# Editing a minibinder against a Nitrospirota response regulatory protein

The target is a response regulatory domain-containing protein from a Nitrospirota bacterium, or possibly one domain of it.

Target sequence: MSGERILIVEDEAIQGMAAKDVLAKDGYDVMPVPFTGEEAIELIEQSPPDLAIIDITLGDEIDGIQVARHLLKKHKVPIIYLTAHTDDETIDEAKKTEPFGFIYKPCEDRDLLKMVDEALKDTDT

Starting binder sequence: HMSRRFRKFRRQLLREIEESRDDLRALRLLYSDARRIFDMMEEMRGPFSAEEQRAKRELMRRIRELRRAN

Co-folded model of the target and the binder:
């Protein structure tokens, strides 16, 4: 299975590029990696993904949960959140978007690939 | 001036340069990664400003100098 469009929203550009490389090597069509929530929203409006991997914490402007909410207004797309160590209130707000799951950073490549595959299979129905 | 996205990446790159300063293999990978990321930034938003171009050149020069020192 290949060709699914993946959006990765990660404000640490080297980490985002590494994740893109892992997914692209496994056959996914990974969109250019936005560095801000604003850039992520612009990309979504141009062409929505089939799955989004979103760092909850995107710095001090538009956070990852806001990006997820924007995407979900018009599209039914599985969300996988990346999270470092964050507070319970932020996790509770993220859960309201009904994401497919959470991955704690740092994560192994195979854990990322497994969850992406599972999330895409779950939406086939 | 420098955009927010350029300043953010510059901050990350400076951290990675310092962490890699004594590791030639890490510096080689960092140089390649930085070039790809700068190229992607220009593809998404167009050419860098003159200030951003000077900063990019200075960062890439620093990595080359560290590679030479190792």
């Amino acid at each position: 299975m290949s060709g699914e469009r993946i959006l990765i929203v990660e404000d640490e550009a080297i980490q985002g590029m590494a994740a893109k490389d892992v997914l692209a090597k496994d056959g996914y069509d990974v969109m250019p990696v936005p560095f801000t929530g604003e850039e992520a929203i612009e990309l979504i409006e141009q062409s929505p993904p089939d799955l989004a991997i979103i760092d909850i914490t995107l710095g001090d402007e538009i956070d990852g949960i806001q990006v997820a909410r924007h995407l979900l207004k018009k599209h039914k797309v599985p969300i996988i959140y990346l999270t470092a160590h964050t507070d319970d209130e932020t996790i509770d707000e993220a859960k309201k978007t009904e994401p497919f799951g959470f991955i704690y950073k740092p994560c192994e490549d195979r854990d990322l690939l497994k969850m992406v595959d599972e999330a895409l299979k779950d939406t086939d129905t | 001036h420098m955009s927010r996205r350029f300043r953010k990446f510059r901050r990350q790159l400076l951290r990675e340069i310092e962490e890699s300063r004594d590791d030639l293999r890490a510096l080689r990978l960092l140089y390649s990664d930085a070039r790809r990321i700068f190229d992607m930034m220009e593809e998404m938003r167009g050419p860098f400003s003159a200030e951003e171009q000077r900063a990019k050149r200075e960062l890439m020069r620093r990595i080359r100098e560290l590679r030479r020192a190792n």

All structures and binding effects described here are predicted by computation, not measured in a laboratory.

## Trial 1: Q12R

How does Q12R alter the way the binder recognises the target?

Predicted recognition worsens sharply. Q12, on the binder's first helix, lies against the target's E12 and I14 and hydrogen bonds to E12 and the backbone of A13 and I14. With arginine, no reliable bound arrangement emerges. Its charge might seem to suit a nearby glutamate, but it is probably too long for this close fit against the backbone.

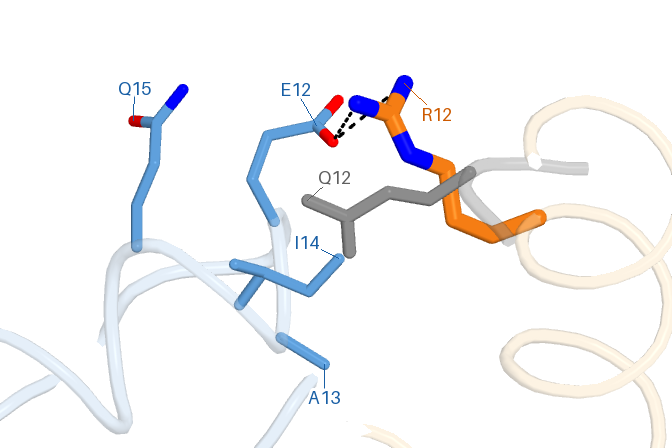
Q12R is shown with the target's E12, A13, I14 and Q15, with the old side chain gray, the new one orange and target residues blue. Here and below, any dashes link polar atoms that lie close in one sampled model; the text follows the consensus of the predictions, so the two can differ.

## Trial 2: I37G

Is the I37G variant worth pursuing for binding?

No, it is predicted to bind worse. I37, on the binder's second helix, rests on a nonpolar patch formed by the target's A13, I14, M17 and F35. The glycine variant cannot be placed with confidence. Removing the side chain likely leaves the patch uncovered and may also loosen the helix.

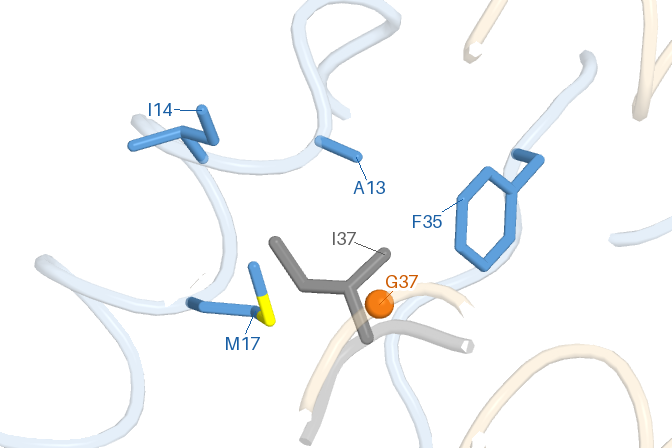
I37G is shown beside the target's A13, I14, M17 and F35.

## Trial 3: K8N

What happens to affinity for the target when K8N is introduced?

Predicted affinity holds about steady. K8, on the binder's first helix, leans on the target's D11 and forms a salt bridge with it, whereas asparagine makes no lasting contact. The bridge appears dispensable here, at least when a small polar residue takes over. The starting sequence remains the working design.

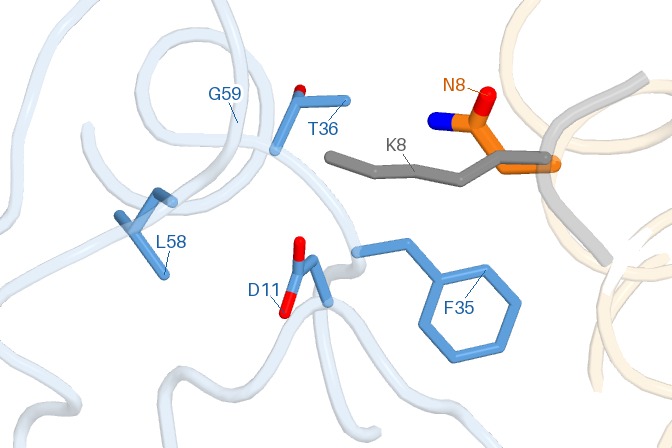
K8N appears with the target's D11, F35, T36, L58 and G59.

## Trial 4: R36V

Does R36V compromise binding?

Yes, modelled binding is compromised. R36, on the binder's second helix, lies along the target's M17 and pairs its positive tip with D21. The valine variant has no dependable placement on the target. A short, uncharged side chain presumably cannot supply arginine's combination of reach and charge.

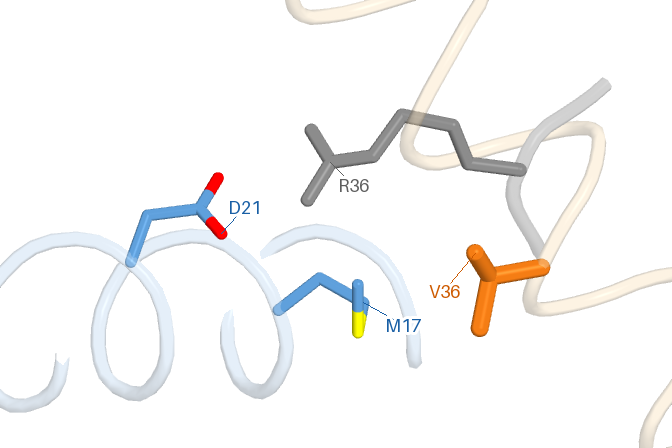
R36V is drawn with the target's M17 and D21.

## Trial 5: Q12E

Does Q12E leave the binder's affinity intact?

Yes, predicted affinity is essentially intact. Like glutamine, the binder's new glutamate touches the target's E12 and I14 and hydrogen bonds to the backbone of A13 and I14. It also touches A13, but trades the hydrogen bond to the target's E12 for an encounter between like charges. Given the arginine result, shape and backbone bonding seem to matter more here than charge. The working design keeps Q12.

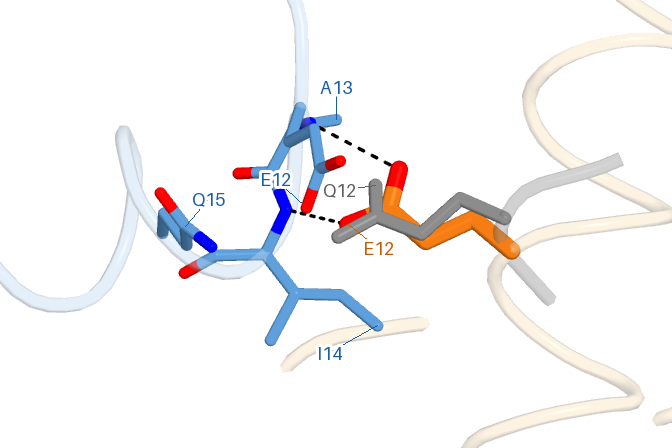
Q12E is shown among the target's E12, A13, I14 and Q15.

## Trial 6: R45E

How does R45E change recognition of the target?

Recognition is predicted to worsen. R45, on the binder's second helix, forms salt bridges with the target's E39 and E42. After the charge is reversed, the complex has no trustworthy arrangement. Glutamate would be expected to forfeit both bridges and repel the acidic pair.

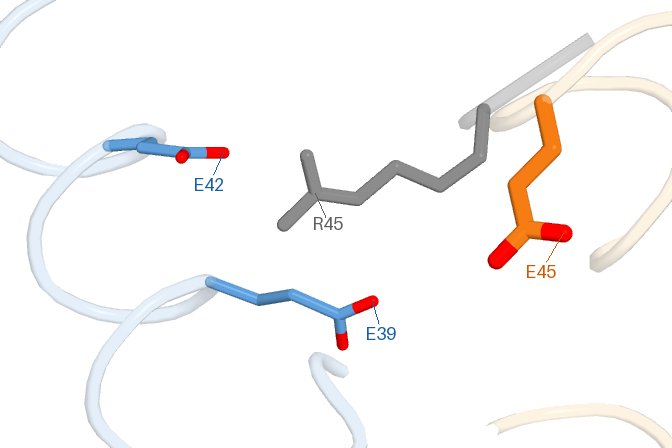
R45E appears beside the target's E39 and E42.

## Trial 7: R5I

Is R5I worth pursuing for binding?

Yes, it is predicted to bind better. R5, on the binder's first helix, touches the target's F35 and forms a salt bridge with E39. Isoleucine gives up the bridge and settles against both F35 and T36. The binder's M44 also gains contact with F35, while its M40 loses the target's V33. A compact nonpolar group probably suits this spot beside an aromatic ring better than a long charged one. R5I enters the working design.

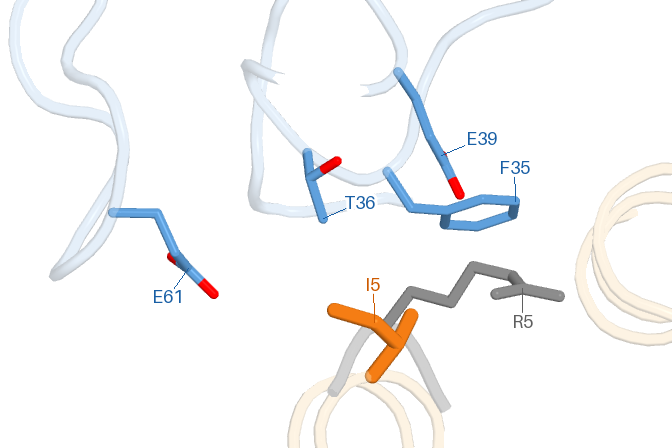
R5I is shown with the target's F35, T36, E39 and E61.

## Trial 8: I5M

What happens to affinity when I5M is introduced?

Computed affinity falls. The binder's I5 contacts the target's F35 and T36, but methionine keeps only F35. Being nonpolar is apparently not enough, and isoleucine's branched shape may fit both neighbours better than a flexible chain does. I5 stays.

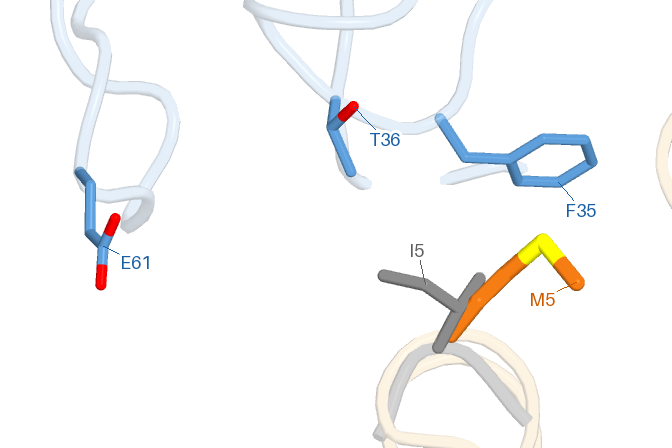
I5M is drawn beside the target's F35, T36 and E61.

## Trial 9: K8H

Does K8H compromise binding?

Yes, predicted binding weakens. Histidine replaces lysine's packing and salt bridge at the target's D11 with a hydrogen bond to that residue's backbone. The binder's Q12 also loses a hydrogen bond to the target's Q15. Since asparagine gave up the bridge without evident cost, the problem may be how the ring fits and disturbs its neighbours.

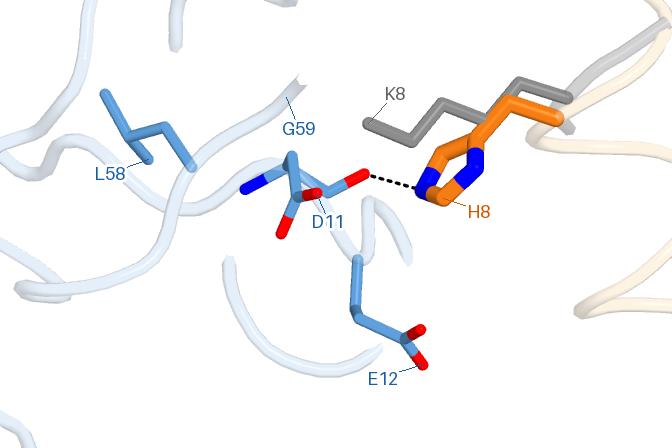
K8H appears with the target's D11, E12, L58 and G59.

## Trial 10: D33L

Does D33L leave affinity intact?

Predicted affinity actually increases. D33, on the binder's second helix, sits close to the target's similarly charged D21. Leucine removes that pairing and contacts the target's M17. Relief of repulsion and added nonpolar contact plausibly outweigh the hydrogen bonds that the binder's Q12 loses to the target's E12 and Q15. The working design becomes R5I/D33L.

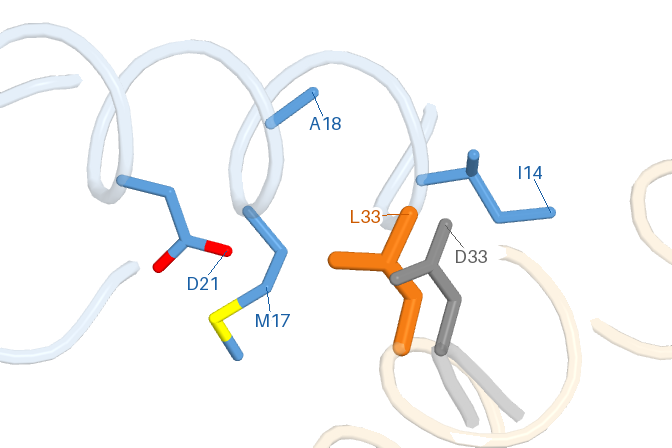
D33L is shown with the target's I14, M17, A18 and D21.

## Trial 11: M40E

How does M40E affect recognition of the target?

Modelled recognition is about unchanged. M40, on the binder's second helix, spans the target's M17, V33 and F35. Glutamate keeps only M17 but adds a salt bridge to the target's K20. The binder's Q12 regains its hydrogen bond to the target's E12, and its M44 picks up P34. These gains seem to offset the lost packing, and the working design retains M40.

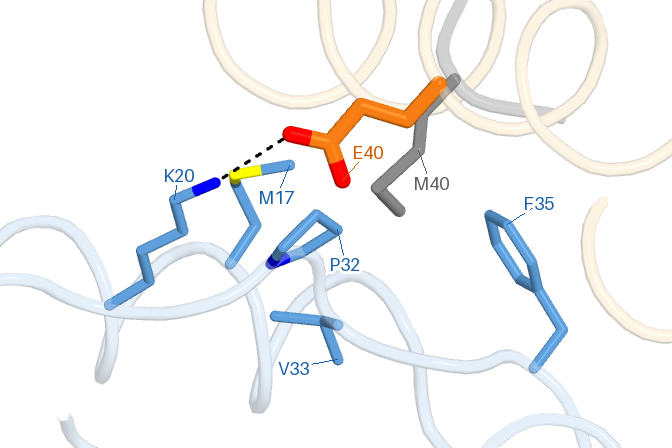
M40E is drawn among the target's M17, K20, P32, V33 and F35.

## Trial 12: K8I

Is the K8I variant worth pursuing?

No, it is predicted to bind much worse. The binder's K8 now has its packing and salt bridge with the target's D11, plus a hydrogen bond to the L58 backbone. Isoleucine holds no stable contact. Elsewhere, the binder's L30 and L33 gain the target's I14 and A18, respectively, while its I5 loses T36 and its M44 loses F35. Asparagine was tolerated in an earlier design despite making no steady contact, so a nonpolar branch may be a particular misfit here, shifting the binder on the target.

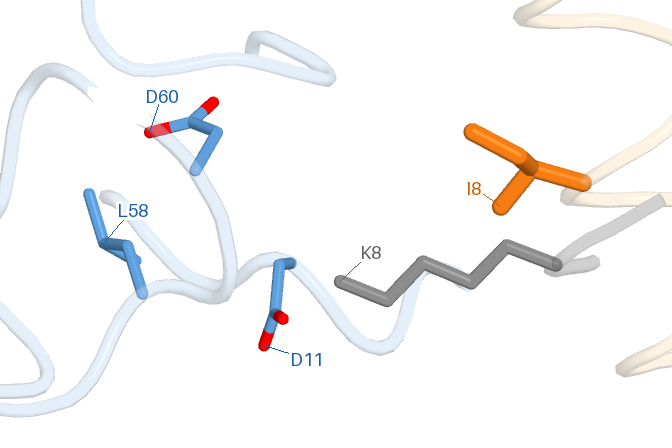
K8I appears beside the target's D11, L58 and D60.

## Trial 13: L13N

What does L13N do to affinity for the target?

Predicted affinity falls steeply. L13, on the binder's first helix, touches the target's I14, and so does asparagine, so the contacts do not explain the drop. A polar amide may be a poorer partner for I14, or may weaken the binder's own helical fold.

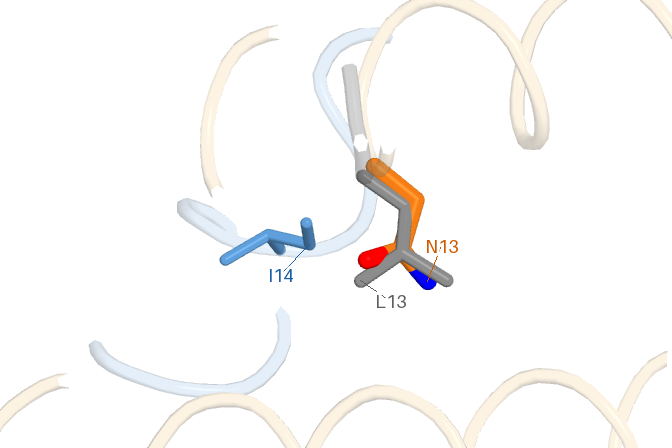
L13N is shown next to the target's I14.

## Trial 14: L33W

Does L33W compromise binding?

Yes, modelled binding suffers severely. The binder's L33 rests against the target's M17, whereas the tryptophan variant finds no convincing bound position. Its large, rigid ring system is probably more than the space beside this target helix can hold.

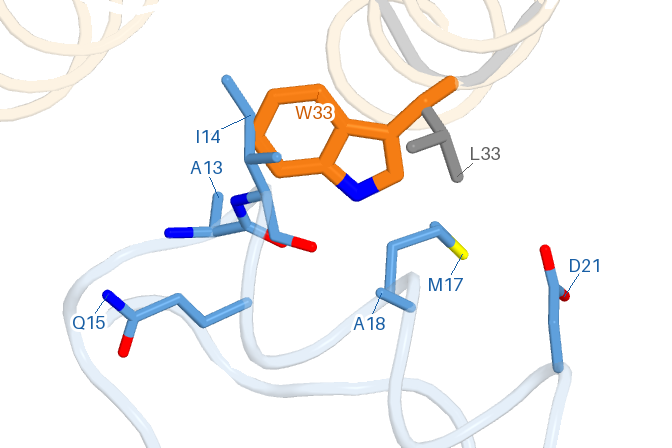
L33W, laid onto the working design's pose, is shown with the target's A13, I14, Q15, M17, A18 and D21.

## Trial 15: I37V

Does I37V leave affinity intact?

Predicted affinity in fact rises greatly. Valine, one carbon smaller, keeps isoleucine's contacts with the target's A13, M17 and F35 but releases I14, which the binder's L30 now touches. The binder's K8 shifts its packing from the target's D11 to E61, and its E16 approaches the like-charged E12 of the target. The contacts alone hardly explain so large a gain. Slightly less bulk may let the helices seat better while still covering the patch, as glycine could not. The working design becomes R5I/D33L/I37V.

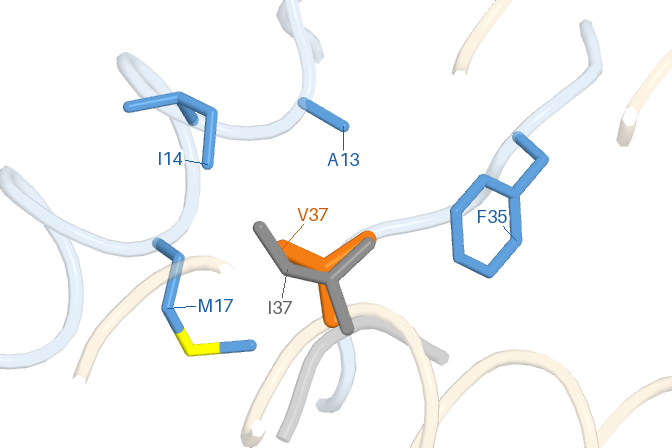
I37V is drawn with the target's A13, I14, M17 and F35.

## Trial 16: Q12N

How does Q12N alter recognition of the target?

Predicted recognition worsens. The binder's Q12 currently touches the target's E12 and hydrogen bonds to the backbone of D11 and A13. Asparagine touches E12 and I14 and bonds to Q15 and the backbone of A13 and I14. Despite some new contacts elsewhere, the binder's R4, I5 and K8 all lose the target's E61, with R4 switching to D60. The shorter side chain may pull the first helix out of position, consistent with glutamine and glutamate having the length this site prefers.

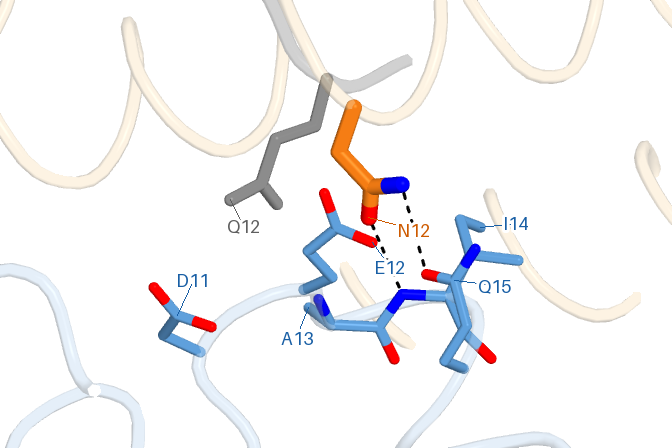
Q12N appears among the target's D11, E12, A13, I14 and Q15.

## Trial 17: L33M

Is L33M worth pursuing for binding?

No, its predicted binding is far weaker. The binder's L33 now touches the target's I14, M17 and A18, and methionine touches the same residues, so the local contacts give no explanation. Farther away, the binder's I5 and K8 lose the target's E61, while its R4 gains D60, its K8 gains D11 and its M44 gains P34. Leucine's compact shape may hold a seating that the more flexible methionine does not.

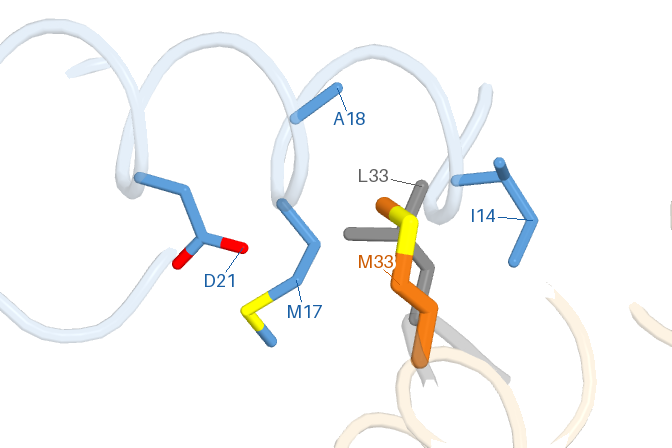
L33M is shown beside the target's I14, M17, A18 and D21.

## The resulting design: R5I/D33L/I37V

The best design overall carries R5I/D33L/I37V. It is predicted to bind far better than the starting binder, with a confidently modelled interface.

Final binder sequence: HMSRIFRKFRRQLLREIEESRDDLRALRLLYSLARRVFDMMEEMRGPFSAEEQRAKRELMRRIRELRRAN

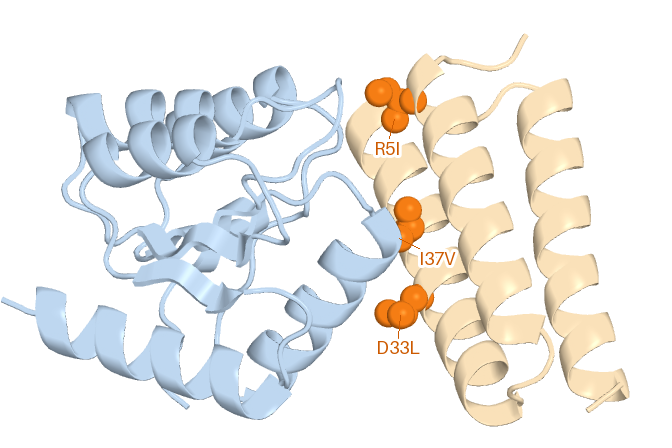
The whole final complex shows the target in pale blue and the binder in pale orange, with side chains that differ from the start as orange spheres.

## What this target wants from a binder

The predictions favor carefully sized nonpolar side chains over the target's A13, I14, M17, A18 and F35. On the binder, that means isoleucine at 5, leucine at 33 and valine at 37, with leucine kept at 13. The binder's F9, L30, M41 and M44 also cover this surface, though no trial edits them. Position 40 accepts either methionine or a glutamate that reaches the target's K20.

Among polar contacts, the predictions favor glutamine at binder position 12 to bond with the target's backbone, with glutamate comparable in the starting design. They also favor keeping the binder's R36 opposite the target's D21 and its R45 opposite E39. The binder's K8 pairs with the target's D11, although asparagine is tolerated early on. Its R4 and R15, both untested, pair with the target's E61 and E12.

The predictions argue against acidic residues at binder positions 33 and 45, tryptophan at 33, glycine at 37, valine at 36 and asparagine at 13. They also disfavor histidine or isoleucine at 8, arginine or asparagine at 12, and methionine in place of the branched residues at 5 and 33.